# Designing a minibinder against ribonuclease VapC

The target is ribonuclease VapC from Cyanophyceae.

Target sequence: MILIDSDILIDVLRNQQIAVERLLALSESETLAVGVVTQMELIVGCQNMSELRRVERLLSGFEIQDLTIDISRRAVDLLRTYRLSHGLLMADALIAATALVNQISFLTRNQRDYRFIDELELLPLL

Starting binder: QTLIELLLDEIEKLLEEVLALLKKYRKKNEDPDDPDNPFNIDVFVLYLQVQKALRAIRKLKRALKKEEEEEQ

Backbone model:
């Protein structure tokens, strides 16, 4: 199972060939997942009902990973560890905690904002 | 080879054909440089769902083959 970040999903919505073909290729061997924080980010970014329907149709192909007690506690621990040293943001801590607790790989274009998190498995962009 | 294994082989072949048709449909009907041929989210999502079904079938076929080997 692979957790997909919002930047990749936005590229797919824009029909960016590299992102589309990457996700189709990964789907041959892995279930694609989206954290609920990433789902919320996409919803917040919608300006009208048409955009919201497009986002929800896209997400119907992904397994939604909800926040749990363990995920929320892990996100707090990540902020204790990485906020002052690396500027880890609250949303990024929740997304990383989702991947860590559920023991799944993470795909994002923003490798720099997550690379310092120990035990987090980042998939290469290529 | 059991009847269920033969049926799973046939389903796997059919789902592989569906994936090939979905790829052809996208190439024919979607062009990122042509605004008249927009991205089809439904075809993209269906591709993901068919791939998930294929993985489940392949996993079941492997489990059935392992059981046959253990019975021999």
């Amino acid at each position: 199972m692979i957790l997909i970040d919002s930047d990749i999903l936005i590229d797919v919505l824009r029909n960016q060939q590299i992102a589309v073909e990457r996700l189709l290729a990964l789907s041959e061997s892995e279930t694609l997942a989206v954290g609920v924080v990433t789902q919320m980010e996409l919803i917040v970014g919608c300006q009208n009902m048409s955009e919201l329907r497009r986002v929800e149709r896209l997400l119907s192909g992904f397994e939604i990973q909800d926040l749990t007690i363990d995920i929320s506690r892990r996100a707090v621990d990540l902020l204790r560890t990485y906020r002052l040293s690396h500027g880890l943001l609250m949303a990024d801590a929740l997304i990383a905690a989702t991947a860590l607790v559920n023991q799944i790989s993470f795909l994002t274009r923003n490798q720099r904002d997550y690379r310092f998190i120990d035990e987090l498995e980042l998939l290469p962009l290529l | 080879q059991t009847l269920i294994e033969l049926l799973l082989d046939e389903i796997e072949k059919l789902l592989e054909e569906v994936l090939a048709l979905l790829k052809k449909y996208r190439k024919k009907n979607e062009d990122p440089d042509d605004p008249d041929n927009p991205f089809n989210i439904d075809v993209f999502v269906l591709y993901l769902q068919v791939q998930k079904a294929l993985r489940a079938i392949r996993k079941l076929k492997r489990a059935l083959k392992k059981e046959e080997e253990e019975e021999q």

Every structure and every judgment of binding here comes from computation, not experiment.

## The binder's helices and the target's S27 to T31 stretch

Here is what R to H at position 26, D to E at 42, Q to M at 51 and R to E at 55 do to this binder: they sharply lower its predicted affinity. In the second helix, binder R55 hydrogen-bonds to target T31 and the backbone of target S27 and E30, whereas E55 finds no steady partner, plausibly repelled by this acidic stretch. Binder H26 also loses the salt bridge to target E21. Positions 42 and 51 keep their partners, and the starting binder remains the parent sequence.

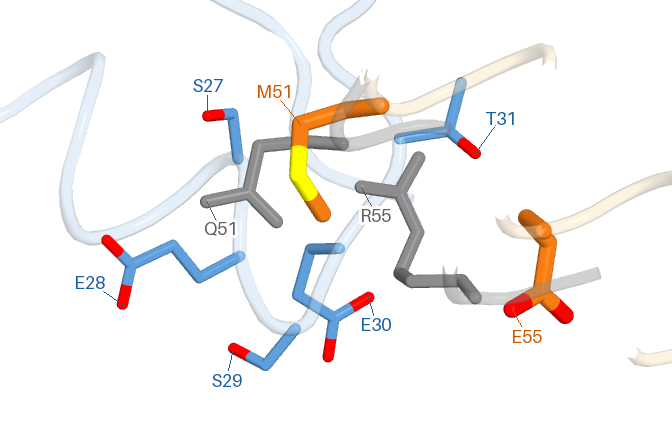
R to E at 55 and Q to M at 51 beside target S27 to T31, with old side chains gray, new ones orange and target residues blue. Dashes in these pictures mark polar contacts in a single prediction; some don't hold up in repeat predictions, and the text doesn't count them.

According to the prediction, K to R at position 23, P to N at 32, I to L at 41 and Q to A at 51 make the binder better at holding the target. Binder R23 forms salt bridges with target E21 and E28, where lysine had no stable contact, and N32 adds a backbone hydrogen bond to target N15. Binder L41 still lies against target R54, R57 and L58, while A51 keeps only target S27. The new polar contacts may explain the gain, and all four mutations enter the parent sequence.

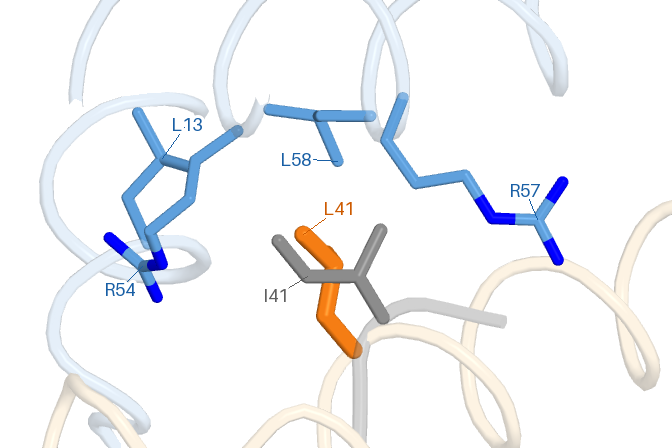
I to L at 41, with target L13, R54, R57 and L58.

With E to D at position 30, Y to E at 47 and L to I at 48, affinity is expected to sink below that of the parent sequence. Binder D30 gains a hydrogen bond to target Q17. However, E47 loses the tyrosine's packing and hydrogen bond with target E28, and the β-branched I48 no longer reaches target L32. These losses probably outweigh the gain, and the variant is dropped.

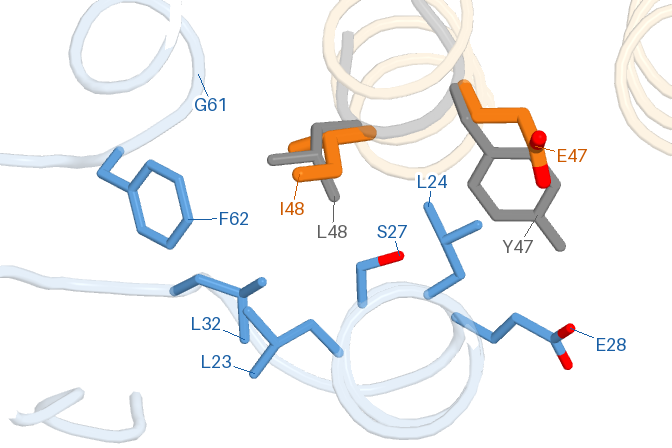
L to I at 48 and Y to E at 47, near target L24, E28, L32 and F62.

## The hydrophobic surface and its edges

Here is what E to Q at position 30, N to F at 40, L to R at 41 and F to Q at 44 do: they greatly reduce predicted affinity. The variant has no reliable modelled placement, so only the old contacts can guide us. Binder F44 covers target V12, V20, L23, L24, L58 and F62, a nonpolar patch that glutamine should suit poorly. Arginine at 41 would also bring positive charge toward target R54 and R57. The parent sequence stands.

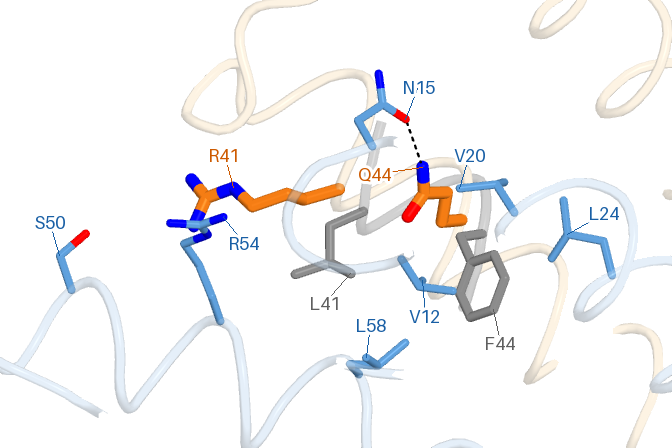
F to Q at 44 and L to R at 41, with target V12, V20, L24, R54 and L58.

The prediction is that R to L at position 26, E to T at 30 and Y to A at 47 leave the binder about as good at holding the target. Binder L26 gives up bonds to target Q17 and E21, A47 loses target E28, and T30 stays against target Q17. The contacts do not explain why these losses cost so little. None of the mutations is kept.

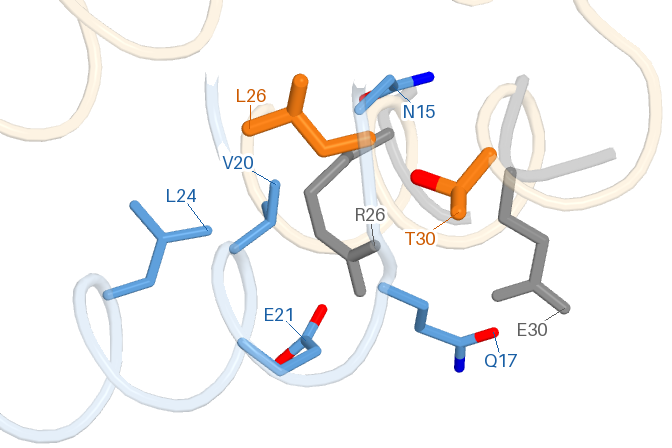
R to L at 26 and E to T at 30, near target Q17, V20, E21 and L24.

The variant with P to I at position 35, A to I at 51 and R to Y at 55 is predicted to fall far below the parent sequence in affinity. Binder I35 adds packing on target R14, and I51 moves from target S27 to E28. Binder Y55, though, holds nothing steadily. Losing the arginine's hydrogen bonds is again a likely cause, and the variant is discarded.

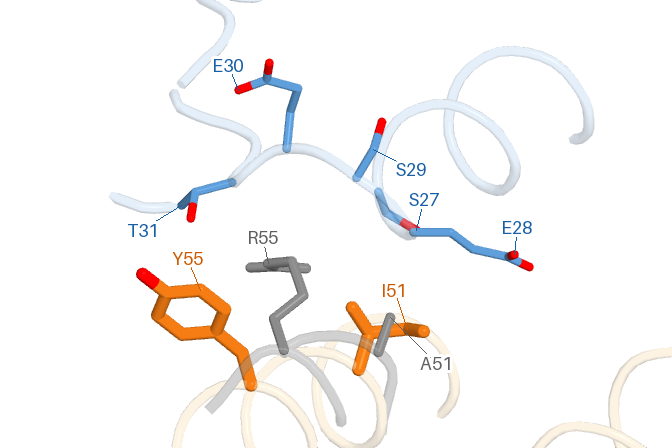
R to Y at 55 and A to I at 51, beside target S27 to T31.

Here is what N to G at position 32, N to L at 40 and L to M at 48 do: they leave predicted affinity roughly unchanged. Binder M48 meets target L32, G61 and F62 just as leucine does, suggesting that either nonpolar chain fits. Binder L40 still only grazes target N15, and G32 loses its backbone bond to that residue. The parent sequence is retained.

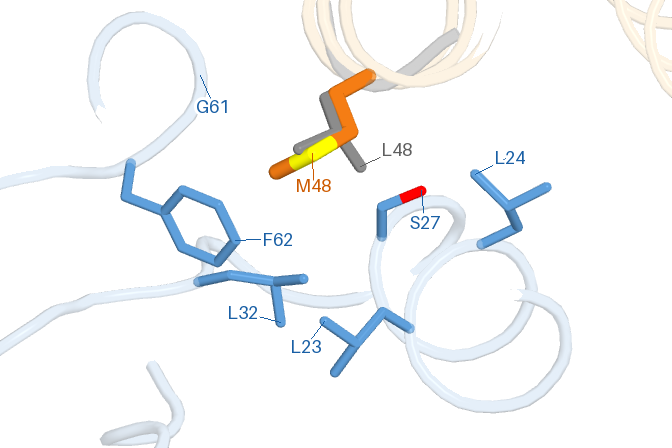
L to M at 48, with target L32, G61 and F62.

According to the prediction, P to L at position 35, F to L at 44, L to M at 48 and R to H at 55 make the binder worse at holding the target. Binder L44 touches only target L24, leaving much of the ring's patch, and the shorter H55 reaches only target S29. New contacts from binder L35 to target V12 and N15, and from M48 to target L23 and S27, apparently cannot compensate. Nothing is carried forward.

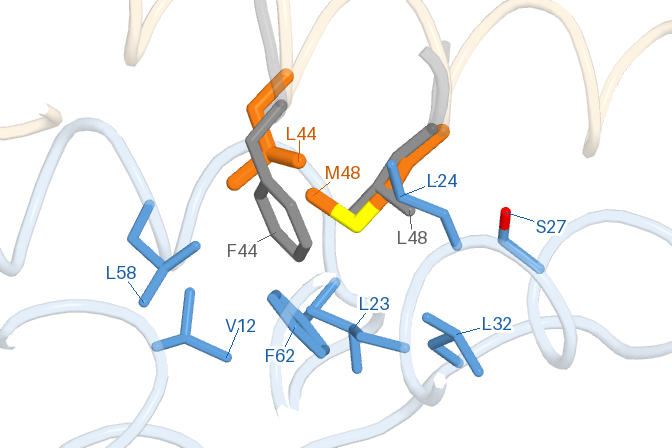
L to M at 48 and F to L at 44, near target L23, L24, L58 and F62.

With N to I at position 29, E to L at 30, V to F at 45 and L to M at 48, modelled affinity drops far below that of the parent sequence. Binder F45 rests on target S60 instead of R57 and L58, binder L41 loses those same partners, and L30 leaves target Q17. Since M48 was tolerated earlier, one plausible reading is that the bulky ring at 45 disturbs the helix's seating. The variant is set aside.

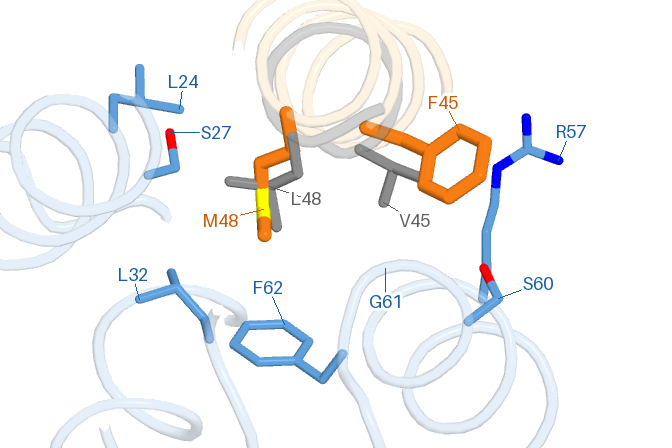
L to M at 48 and V to F at 45, near target L32, R57, S60 and F62.

Here is what N to E at position 29, L to F at 41 and Y to D at 47 do: they cut predicted affinity steeply. The complex is too uncertain to read new contacts from. A ring may crowd the site that binder L41 occupies by target R54, R57 and L58, and aspartate replaces a hydrogen-bond partner of target E28 with a like charge. The parent sequence is unchanged.

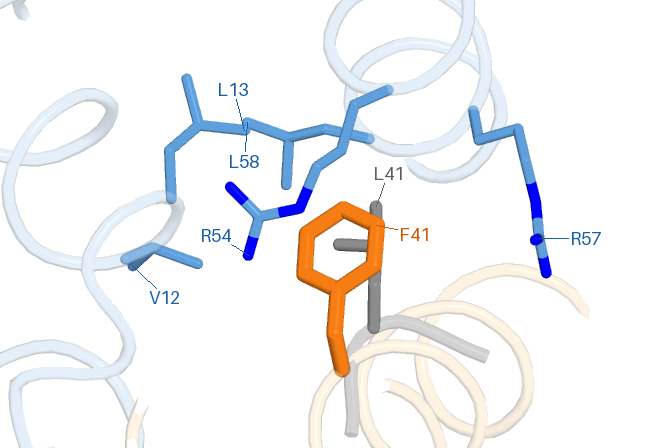
L to F at 41, with target L13, R54, R57 and L58.

## The binder's loop, its flanking helices and target N15 to E21

By the prediction, R to L at position 26, N to K at 32 and N to I at 40 make the binder better at holding the target. Binder L26 trades the arginine's polar bonds for nonpolar packing on target L24. Binder K32 keeps the backbone bond to target N15, I40 only brushes that residue, and N29 gains a backbone bond to it. L26 also appeared in a neutral variant, so it cannot be credited alone. All three mutations join the parent sequence.

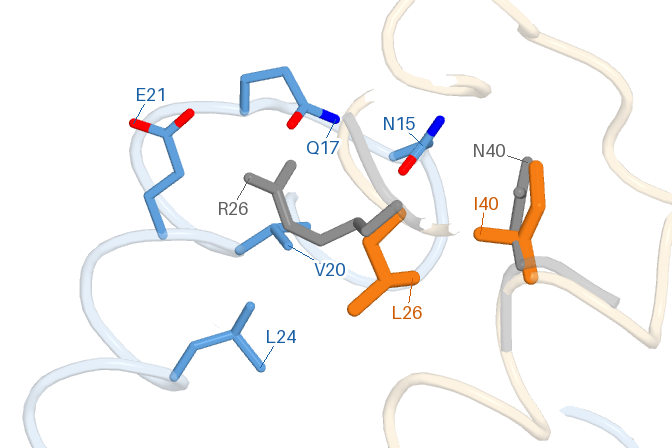
R to L at 26 and N to I at 40, near target N15, V20, E21 and L24.

The variant with I to Q at position 40, L to K at 41 and F to V at 44 is expected to land far below the parent sequence in affinity. Binder Q40 hydrogen-bonds to target N15, but K41 retains only target L13, perhaps repelled by target R54 and R57. The small V44 scarcely reaches the hydrophobic patch. A new hydrogen bond seems a poor exchange for so much packing, and the variant is dropped.

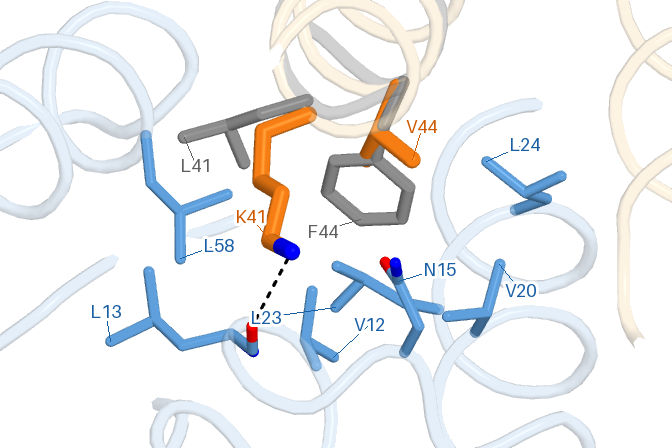
F to V at 44 and L to K at 41, with target L13, V20, L24 and L58.

Here is what K to H at position 27, E to T at 30, D to S at 34 and P to N at 38 do: they raise predicted affinity. Binder H27 replaces a salt bridge to target E21 with a hydrogen bond, and its backbone bonds to target Q17. Binder T30 removes a negative charge near target E21, packs against target N15, Q17 and V20, and hydrogen-bonds to Q17. Binder D31 now engages target N15 and Q17, N38 hydrogen-bonds to target R54 and R57, and S34 has no lasting contact. T30 was also in a neutral variant, so the gain may need this wider network. This variant becomes the parent sequence.

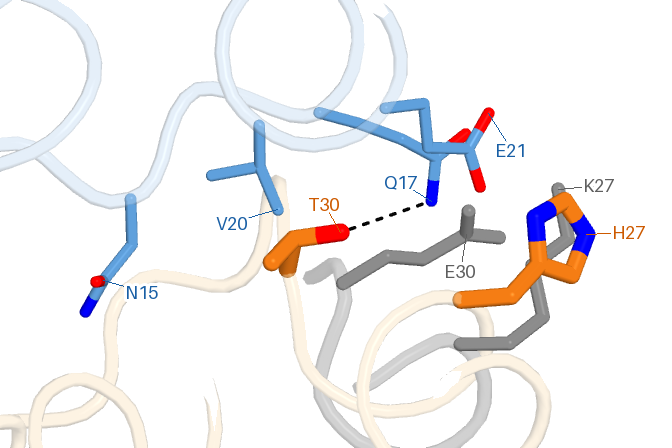
E to T at 30 and K to H at 27, with target N15, Q17, V20 and E21.

According to the prediction, R to V at position 23, H to L at 27 and Q to S at 49 make the binder worse at holding the target. Binder V23 touches target L24 but loses the salt bridge to target E28. Binder L27 leans on target E21 without the histidine's hydrogen bonds, and S49 gives up only a faint contact. These acidic target residues seem to prefer polar partners, and the parent sequence stays.

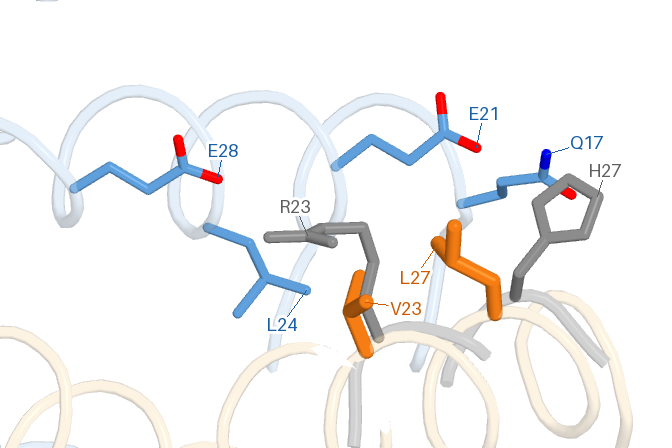
H to L at 27 and R to V at 23, with target Q17, E21, L24 and E28.

With T to A at position 30, N to E at 37, I to Y at 40 and F to I at 44, predicted affinity slips below that of the parent sequence. Binder I44 keeps only target V20, again suggesting that an aliphatic chain cannot replace the ring. Binder A30 loses the hydrogen bond to target Q17, E37 swaps target N15 for a backbone bond to target R54, and Y40 stays on target N15. The variant is not kept.

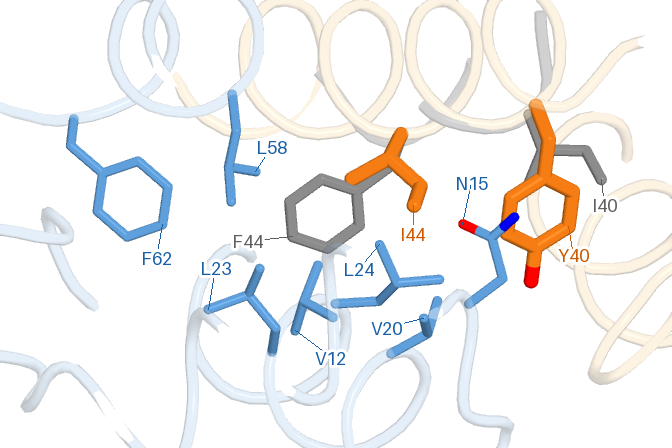
F to I at 44 and I to Y at 40, near target N15, V20, L24 and F62.

Here is what L to V at position 21, D to G at 31, N to V at 37 and A to Q at 51 do: they lower predicted affinity. Binder G31 keeps its backbone bond to target N15 but loses target Q17, and V37 cannot offer asparagine's hydrogen bond to target N15. Binder Q51 adds target E28, though Y47 loses its hydrogen bond there, and position 21 stays off the interface. A thinner polar network is the likely cost, so the parent sequence holds.

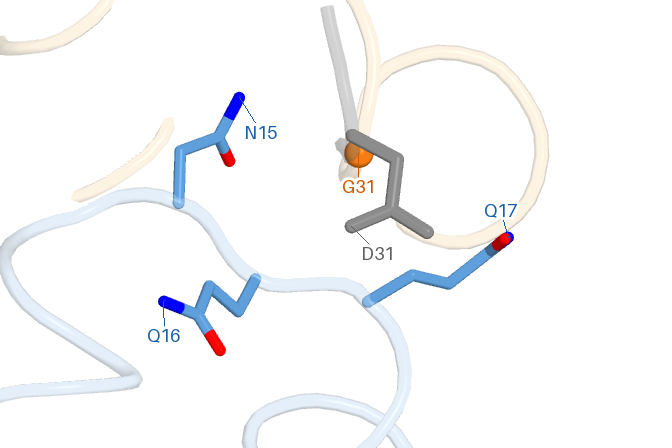
D to G at 31, with target N15, Q16 and Q17.

The prediction is that T to L at position 30, N to F at 38 and A to Q at 51 make the binder much worse at holding the target. Binder L30 leaves target N15 and Q17 for V20 and E21, and F38 loses target R54 and R57. The binder shifts, with H27 and D31 losing hydrogen bonds. New bonds from binder Q51 to target S27, and from Q49 and K52 to target S60, apparently do not make up for this. The variant is discarded.

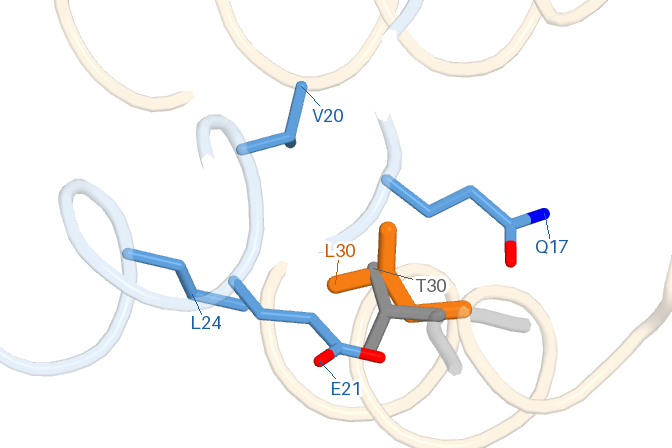
T to L at 30, with the old binder overlaid on the new pose, near target Q17, V20, E21 and L24.

## What this target wants from a binder

The best design is the last parent sequence, predicted with a confident interface to bind far better than the start. It carries R23, L26, H27, T30, K32, S34, N38, I40, L41 and A51 as mutations.

Final binder: QTLIELLLDEIEKLLEEVLALLRKYLHKNTDKDSPDNNFILDVFVLYLQVAKALRAIRKLKRALKKEEEEEQ

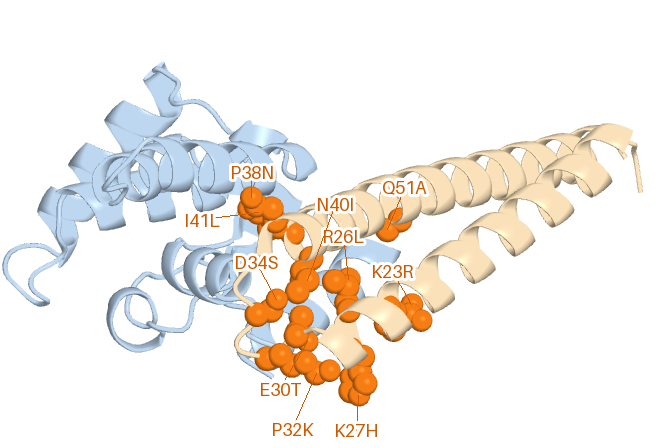
The final complex, with the target pale blue, the binder pale orange and side chains that differ from the start as orange spheres.

Because the mutations came in groups, each single-position preference is an inference. The predictions favor a nonpolar core on the binder's second helix: phenylalanine at 44 over the target patch from V12 to F62, leucine or isoleucine at 41, a compact valine at 45, and leucine or methionine at 48. Alanine suffices at 51.

Around that core, they favor matched polar partners. Binder R55 bonds to the target's S27 to T31 stretch, R23 pairs with target E28, and N38 and D42 meet target R57. Binder H27, T30, D31 and N37 hold target N15, Q17 and E21, with L26 packed alongside on target V20 and L24.

The predictions disfavor smaller or polar residues at 44, positive charge at 41, rings at 41 or 45, and acids at 47 beside target E28. They also weigh against replacing R55, or putting nonpolar side chains where 27, 30, 37 and 38 supply hydrogen bonds.